The target was the ribonuclease P protein component from Alphaproteobacteria.

Target sequence: MSQPPRLKRRAEFLAVAGKGAKAPMPGLVLQFMPRGDDAPFRVGFTVTKKVGNAVVRNRTKRRLREAVRLALDPDLERGFDIVVIGRDKTAARPFTDLMEDVRKALARARRNAATAARPTAAEAAEPHIQSPDQAEAPSPAQALRP

Starting binder sequence: DDDDDEFSRAELLYVAEGLLGNFQSFIEYFEKNGNEKGLREAREGHERLERLRDDALRELPEDAVGDALLRRFLRRLERNIEVGNEFFDEYYQ

The two are predicted to dock like this:
């Protein structure tokens, strides 16, 4: 598979970070922002300083890039931008688990973003970040998968 | 990590509004769950970010791009992004 297109500007990264739907996973956090077109997805990578020194951070970014390249097909995944954030747990997580994290995070973030596109007048926040306490008993039908 | 940065005041404010929404959601979650430490820290983050937004509106020219004062505000904004990411870690452990 070819490399997915990359976000190249800091403003694009920060827009996704500020406005994008978030999906934390054990090995990464994925942030998702719909673009409203049909072009392939674009992806940016960052790691926190908790990940480690420059060598560990570069290796972690490389692992995340490969996980996205193998988990997501830009011919099928279209119309959005994502940022993938490496966490302190990313470096030790098995690669196949990172690929699964990417797939699950994207599906969850995309669902959350679609639901948030029609917020009620009383909701200013993006409450589709499900808490662990409420994930098993979703009182509102918002836990539905559309 | 891109060095090709030209941030404007408008872009900074756009991101700040999104982050305020995230901190609002954290406040509501921690209130419901009775997590007093999380609530205090989320309120502090929200208040800091409100101050960042208000200071930027007051201190930056509307057309500010790439100057030293704007970079100070961008560092404040980036710290608030990092704080928000840590709340996701605690939220989804």
């Amino acid at each position: 598979m070819s490399q997915p297109p990359r976000l190249k500007r800091r403003a694009e990264f920060l827009a996704v970070a500020g406005k994008g739907a978030k999906a934390p996973m054990p090995g990464l956090v994925l942030q998702f922002m719909p673009r409203g077109d049909d072009a392939p997805f674009r992806v940016g990578f960052t790691v926190t300083k908790k990940v480690g020194n420059a060598v560990v951070r570069n290796r972690t970014k490389r692992r995340l890039r490969e996980a996205v390249r193998l988990a997501l097909d830009p011919d099928l995944e279209r119309g959005f931008d994502i940022v993938v954030i490496g966490r302190d747990k990313t470096a030790a997580r098995p690669f196949t688990d990172l690929m699964e994290d990417v797939r699950k995070a994207l599906a969850r973030a995309r669902r959350n973003a679609a639901t948030a596109a029609r917020p009620t007048a009383a909701e200013a926040a993006e409450p589709h970040i499900q808490s662990p306490d409420q994930a098993e008993a979703p009182s509102p039908a918002q836990a539905l998968r559309p | 990590d891109d060095d090709d940065d030209e941030f404007s005041r408008a872009e900074l404010l756009y991101v700040a509004e999104g982050l305020l929404g995230n901190f609002q959601s954290f406040i509501e979650y921690f209130e419901k769950n009775g997590n007093e430490k999380g609530l205090r820290e989320a309120r502090e983050g929200h208040e800091r970010l409100e101050r960042l937004r208000d200071d930027a509106l007051r201190e930056l020219p509307e057309d500010a791009v790439g100057d030293a004062l704007l970079r100070r505000f961008l560092r404040r904004l980036e710290r608030n992004i990092e704080v928000g990411n840590e709340f996701f870690d605690e939220y989804y452990q």

Every structure and binding outcome described here was computed, and none was measured.

The first variant, p.Asp1Gln + p.Asn22Glu, ranked worse than the starting design. Binder Asp1, in the N-terminal loop, had grazed target Arg10, while Asn22 in helix 1 had lightly touched target Ala17, Gly18 and Lys22. The variant could not be placed reliably, so it was unclear whether the lost terminal charge or the longer, acidic side chain at 22 mattered.

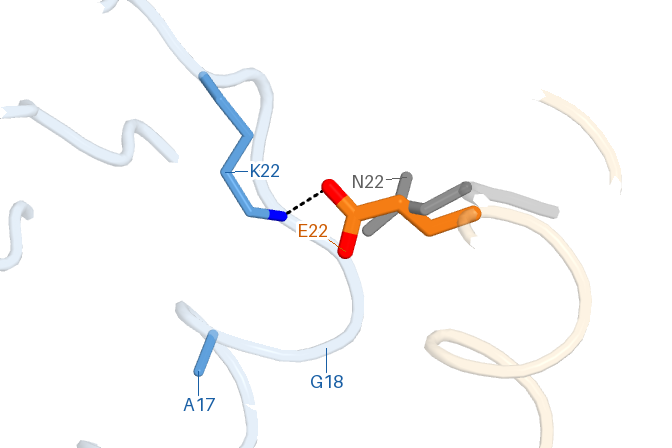
Binder p.Asn22Glu near target Ala17, Gly18 and Lys22, with the old side chain gray, the new one orange and target residues blue. In every panel, a dashed line is a polar contact in that particular model; a bond that most other predictions lack is treated as absent in the text.

With p.Asp2Glu + p.Tyr92Thr, predicted binding was reduced. Binder Asp2 had only brushed target Arg10, but Tyr92 in the C-terminal loop had rested against target Pro24. No dependable complex emerged. Aromatic rings stack well on proline, and threonine may have been too small to replace that surface.

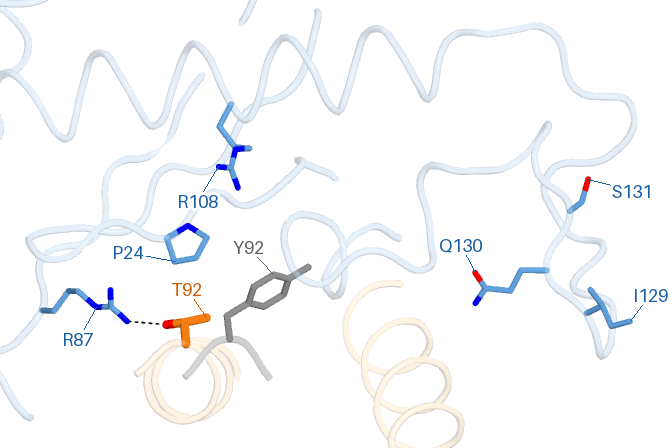
Binder p.Tyr92Thr with target Pro24 and Arg87 among the surrounding residues.

The variant p.Phe7Val + p.Tyr92Phe scored far above the starting design and became the running best. Binder Phe7, in the N-terminal loop, had lain against target Ala11 and Leu14, and valine kept these contacts and added Arg10. Phe92 only skimmed target Pro24 and Arg87, but the binder repositioned and its Phe88 reached target Val29. A compact hydrophobic residue at 7 may have allowed closer seating, although neither substitution was tested alone.

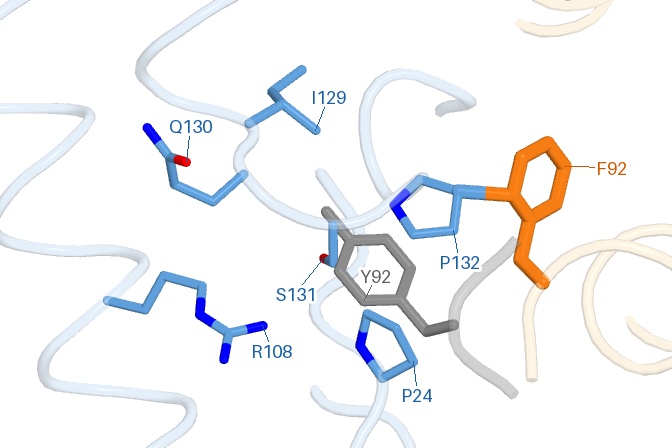
Binder p.Tyr92Phe with target Pro24 and nearby residues.

For p.Asp3Glu + p.Leu19Phe, the prediction was of much weaker binding. Binder Asp3 had been at the fringe of target Arg10, and Leu19 in helix 1 had sat against target Gly18. The new binding mode was uncertain. Glycine lets a neighboring helix approach closely, and a rigid phenyl ring may have obstructed that approach.

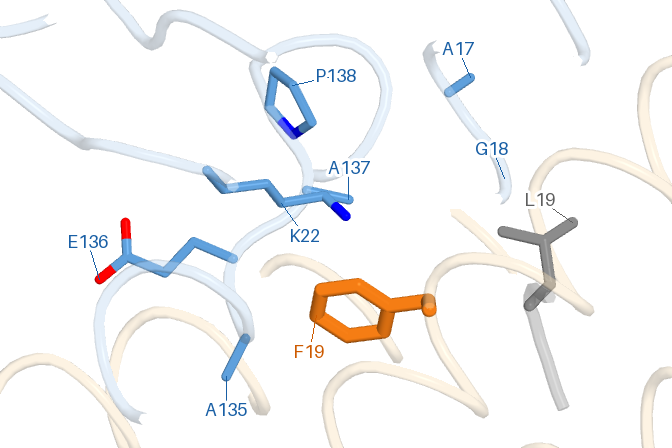
Binder p.Leu19Phe near target Ala17, Gly18 and Lys22.

The C-terminal pair p.Phe92Met + p.Gln93Glu ranked worse than the running best. Binder Phe92 had lightly touched target Pro24 and Arg87, and Gln93 target Arg87 and Lys89. The binder moved, and neither new residue held a consistent contact. The added negative charge found no lasting partner despite the basic residues nearby.

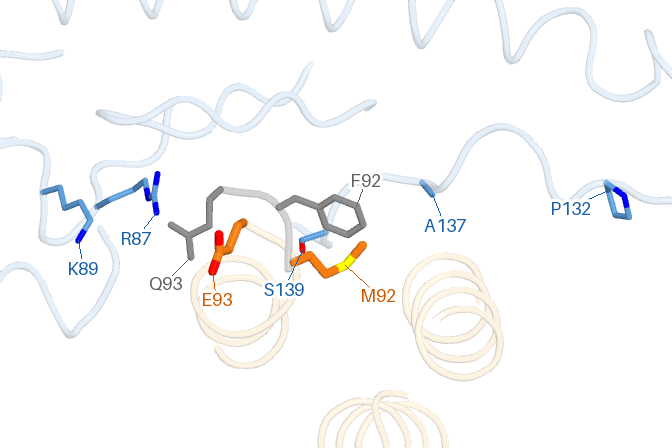
Binder p.Phe92Met + p.Gln93Glu near target Arg87 and Lys89.

The variant p.Asn22Asp + p.Leu74Val was a much poorer predicted binder. In the running best, binder Asn22 hydrogen-bonded to the backbone of target Gly18, and Leu74 in helix 3 grazed target Arg10 and Leu14. No trustworthy arrangement was found for the variant. Aspartate has the shape of asparagine but cannot donate a hydrogen bond to a backbone carbonyl, which offered one explanation.

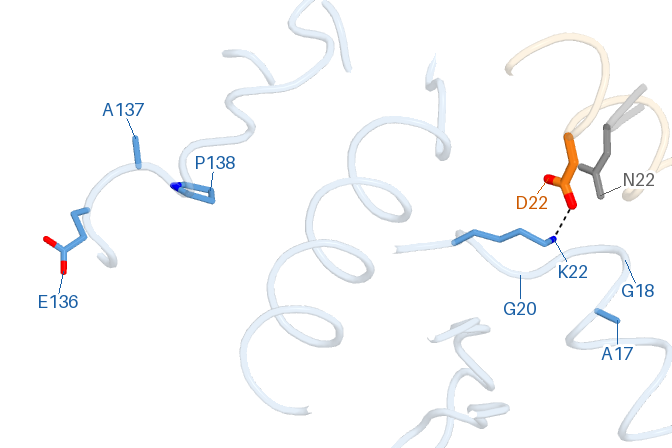
Binder p.Asn22Asp near target Ala17, Gly18 and Lys22.

Next, p.Asn22Ala + p.Phe88Leu scored far below the running best. Alanine removed the binder amide that had bonded to target Gly18, and leucine replaced a helix 3 ring that had covered target Lys22, Pro24 and Val29. The complex could not be modelled with confidence. Glutamate, aspartate and alanine at 22 had now all accompanied losses, suggesting that the amide mattered.

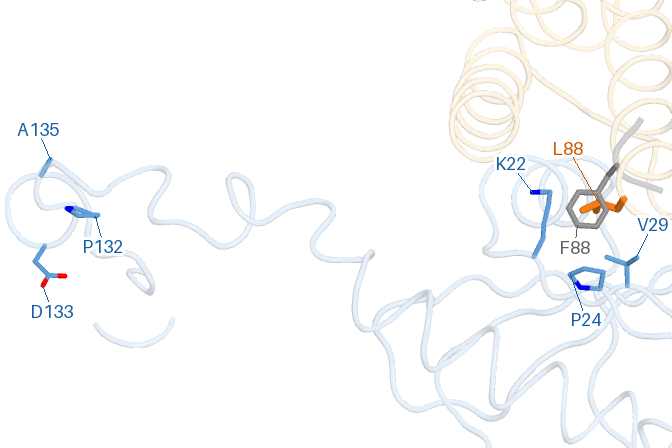
Binder p.Phe88Leu near target Lys22, Pro24 and Val29.

Predicted binding was sharply reduced by p.Ile81Met + p.Asp89Gln, both in helix 3. Binder Ile81 had fitted against target Ala17, and Asp89 had formed salt bridges with target Lys50 and Arg87. The variant had no well-defined placement. Neutral glutamine cannot form those ion pairs, and flexible methionine may also have suited the small alanine surface less well.

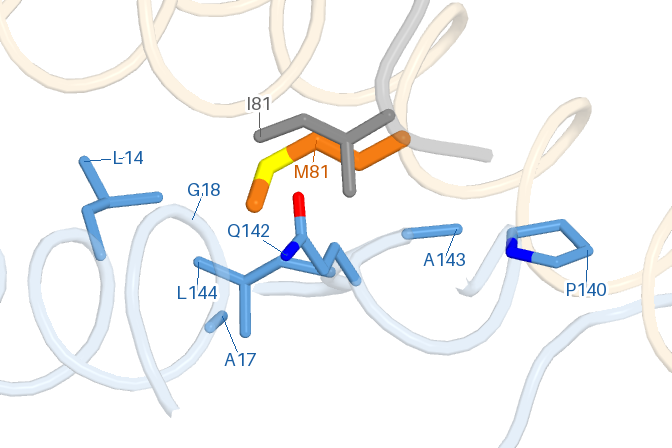
Binder p.Ile81Met near target Leu14, Ala17 and Gly18.

The variant p.Asp5Asn + p.Gly18Ser ranked far worse. Binder Asp5 had made only glancing contact with target Arg10, as had binder Gly18 in helix 1 with target Gly18 and Lys19. No reliable complex was obtained. These faint contacts did not explain so large a drop, though lost charge or crowding between the helices was possible.

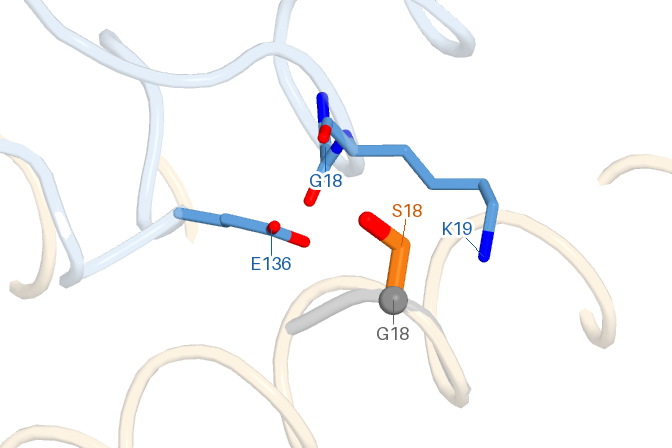
Binder p.Gly18Ser near target Gly18 and Lys19, with the variant overlaid on the earlier design's pose.

With p.Val15Ala + p.Gly84Lys, the binder was predicted to bind more tightly, and both substitutions were carried forward. Ala15 in helix 1 kept valine's contact with target Leu14. In helix 3, Gly84 had scarcely reached target Lys22, whereas Lys84 hydrogen-bonded to target Gln31 and the backbone of target Ala17. The binder resettled, bringing its Asn22 into a hydrogen bond with target Lys22 and its Leu77 against target Leu14. Lysine's reach and alanine's smaller bulk could both have helped.

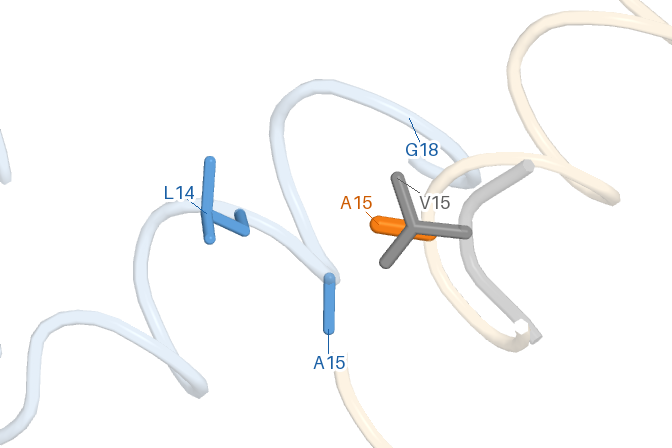
Binder p.Val15Ala near target Leu14, Ala15 and Gly18.

The pair p.Arg43Met + p.Asn85Leu was predicted to bind far more weakly. Binder Arg43 in helix 2 had no persistent target partner, while Asn85 in helix 3 had lain against target Ile85. Leucine might seem a natural match for isoleucine, yet the variant's placement was unresolved. The old contacts gave no clear reason.

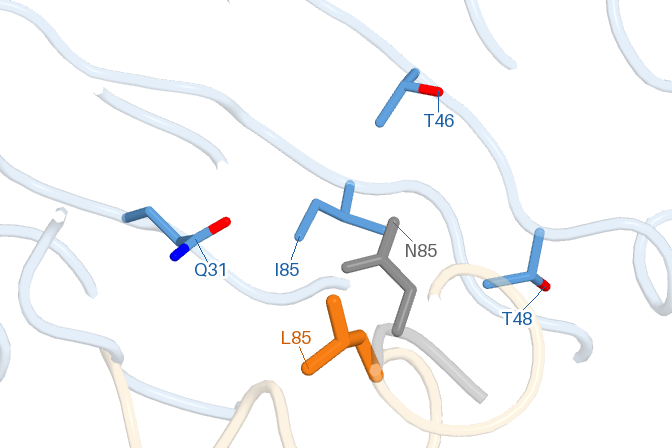
Binder p.Asn85Leu near target Gln31, Thr46, Thr48 and Ile85, with the variant overlaid on the earlier design's pose.

The variant p.Glu47Arg + p.Phe88Leu ranked far better and took over as the running best. Binder position 47 in helix 2 made no regular target contact with either side chain. Leu88 retained target Lys22 and Val29 but gave up Pro24. A backbone hydrogen bond to target Arg87 passed from binder residue 88 to Asp89, which also lost an unfavorable like-charge approach to target Asp88. That local adjustment may have helped, though an indirect effect of Arg47 could not be excluded. Leu88 had also appeared in the poorly ranked variant with Ala22, so its effect evidently depended on the rest of the sequence.

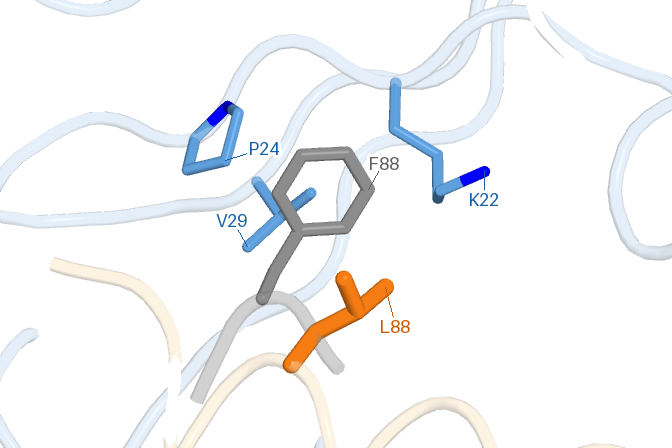
Binder p.Phe88Leu near target Lys22, Pro24 and Val29.

The combination p.Ile81Tyr + p.Asp89Gln scored far below the running best. Binder Tyr81 extended isoleucine's contact with target Ala17 to Leu14 and Gly18, hydrogen-bonding to the Leu14 backbone. Gln89 kept a hydrogen bond to target Thr48 and contact with target Asp88, but lost the salt bridge to Arg87 and the hydrogen bonds involving Arg87 and Asp88. As the binder shifted, its Val7 and Leu77 left target Leu14, and its Leu19 left target Gly18. The large ring may have pried the helices apart, but Gln89 was common to both variants at position 81 and was equally suspect.

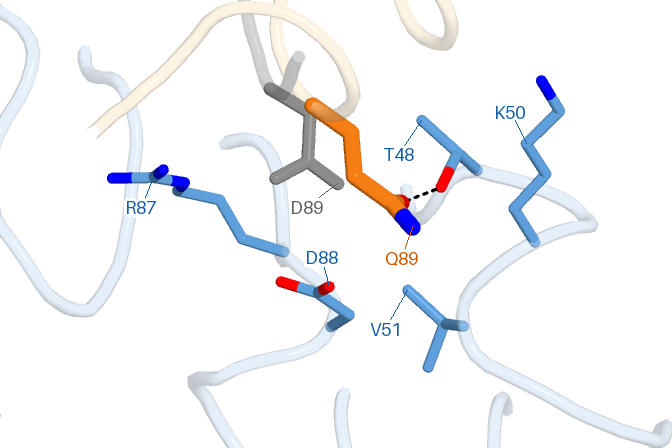
Binder p.Asp89Gln near target Thr48, Lys50, Arg87 and Asp88.

With p.Glu11Tyr + p.Leu74Pro, predicted binding fell steeply. Binder Glu11 in helix 1 had formed a salt bridge with target Arg9 and leaned on target Ala11, while Leu74 had just brushed target Arg10 and Leu14. The model gave no credible binding geometry. Tyrosine could not replace the ion pair, and proline probably disturbed helix 3.

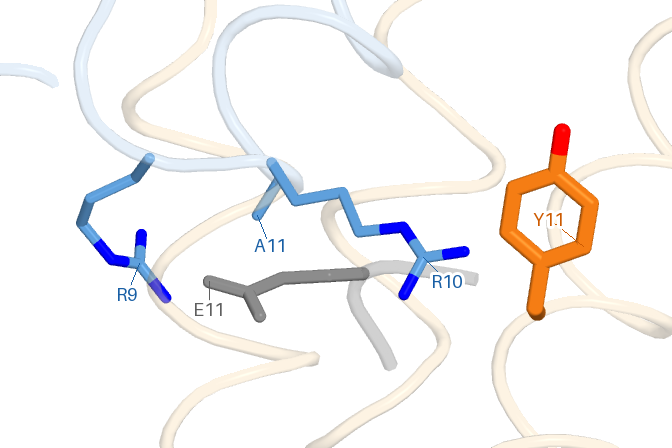
Binder p.Glu11Tyr near target Arg9, Arg10 and Ala11, with the variant overlaid on the earlier design's pose.

The variant p.Ala15Val + p.Lys84Phe was a far poorer predicted binder. Binder Val15 touched target Ala15 as well as Leu14, but Phe84 merely grazed target Lys22, without lysine's hydrogen bonds to Ala17 and Gln31. The binder moved, separating its Tyr14 from target Ala15, its Asn22 from target Lys22 and its Leu77 from target Leu14. This largely undid the earlier gains from these two positions, again without separating their effects.

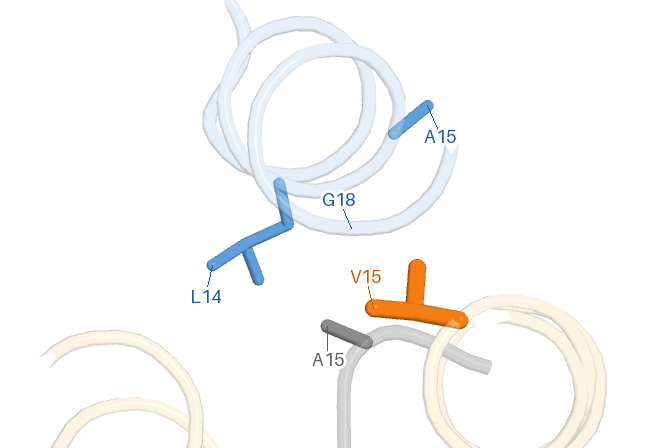
Binder p.Ala15Val near target Leu14, Ala15 and Gly18.

For p.Glu6Arg + p.Leu74Thr, predicted binding was improved, and the variant became the running best. Binder Arg6, in the N-terminal loop, kept the backbone hydrogen bond to target Arg9, an interaction that needs no particular side chain. Thr74 settled against target Arg10, which leucine had only skimmed. Binder Asp4 also gained contact with target Lys8 and a main-chain hydrogen bond with Arg10. Threonine's hydroxyl may have suited this polar edge. Similarly sized valine had fared badly, although alongside Asp22.

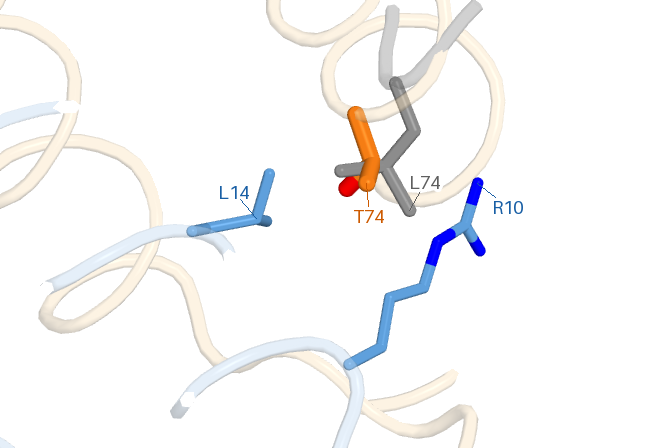
Binder p.Leu74Thr near target Arg10 and Leu14.

The substitutions p.Asp4Trp + p.Leu77Met ranked far worse. They replaced the binder aspartate lying along target Lys8 and Arg10, and the helix 3 leucine resting on target Leu14. The variant's position on the target was indeterminate. A bulky indole may have dislodged the loop from this basic stretch, or methionine may have loosened the hydrophobic contact.

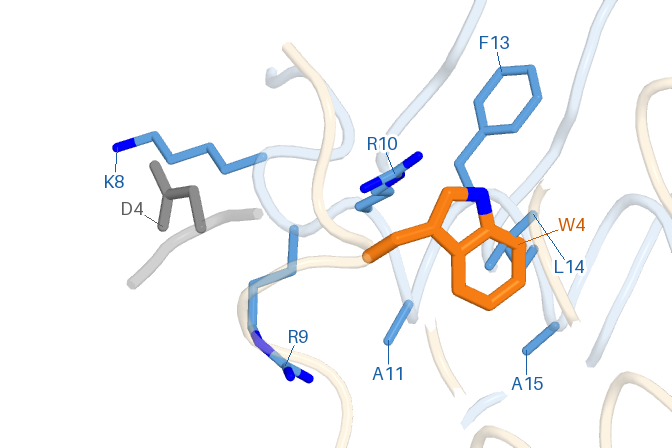
Binder p.Asp4Trp near target Lys8, Arg9 and Arg10, with the variant overlaid on the earlier design's pose.

With p.Tyr14Asp + p.Arg75Glu, predicted binding was essentially unchanged, and the running best was retained. Binder Tyr14 in helix 1 had spanned target Ala15 and Lys19, whereas aspartate lost Ala15 but formed a salt bridge with Lys19. Position 75 in helix 3 remained marginal to target Arg10. The binder shifted and its Leu19 left target Gly18, so the new ion pair may have been offset by lost packing.

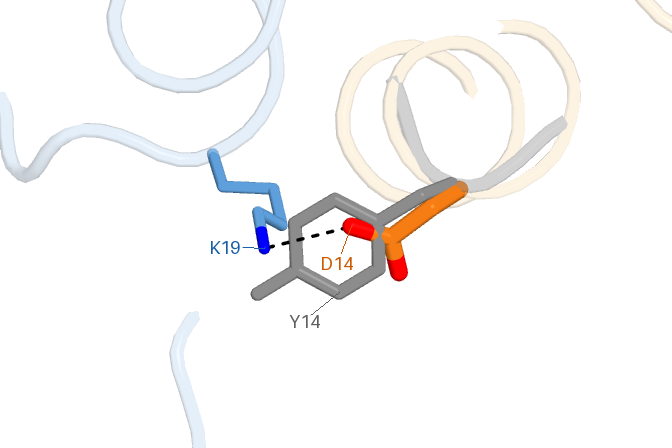
Binder p.Tyr14Asp beside target Lys19, with the old binder overlaid on the new pose.

The best design overall carried p.Glu6Arg + p.Phe7Val + p.Val15Ala + p.Glu47Arg + p.Leu74Thr + p.Gly84Lys + p.Phe88Leu + p.Tyr92Phe. It ranked far better than the start, and its interface was predicted with confidence.

Final binder sequence: DDDDDRVSRAELLYAAEGLLGNFQSFIEYFEKNGNEKGLREAREGHRRLERLRDDALRELPEDAVGDALLRRFTRRLERNIEVKNEFLDEYFQ

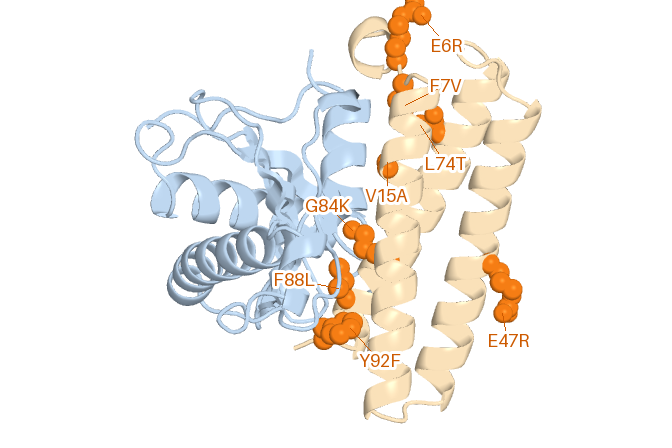
The final complex, with the target pale blue, the binder pale orange and side chains that differ from the start shown as orange spheres.

Although paired substitutions left individual contributions uncertain, the predictions favored small to medium hydrophobic side chains along the target helix from Ala11 to Gly18, supplied by binder Val7, Ala15, Leu19, Leu77 and Ile81. Binder Leu88 covered target Lys22 and Val29, and an aromatic residue at 92 met target Pro24. Hydrogen-bond donors were preferred at binder Asn22, facing target Gly18 and Lys22, and at Lys84, facing target Ala17 and Gln31.

Acidic binder residues met the basic flanks: Glu11 with target Arg9, Glu78 with Arg10, Asp89 with Arg87 and Glu90 with Lys50. Binder Asp4 and Arg6 held target Arg9 and Arg10 through backbone hydrogen bonds, with the small, polar Thr74 alongside. The predictions argued against large rings at binder positions 4, 11, 19, 81 and 84, proline in helix 3, replacing Asn22 and neutralizing Asp89. Adding negative charge was not enough in itself, and the better-ranked designs combined specific polar partners with close hydrophobic packing.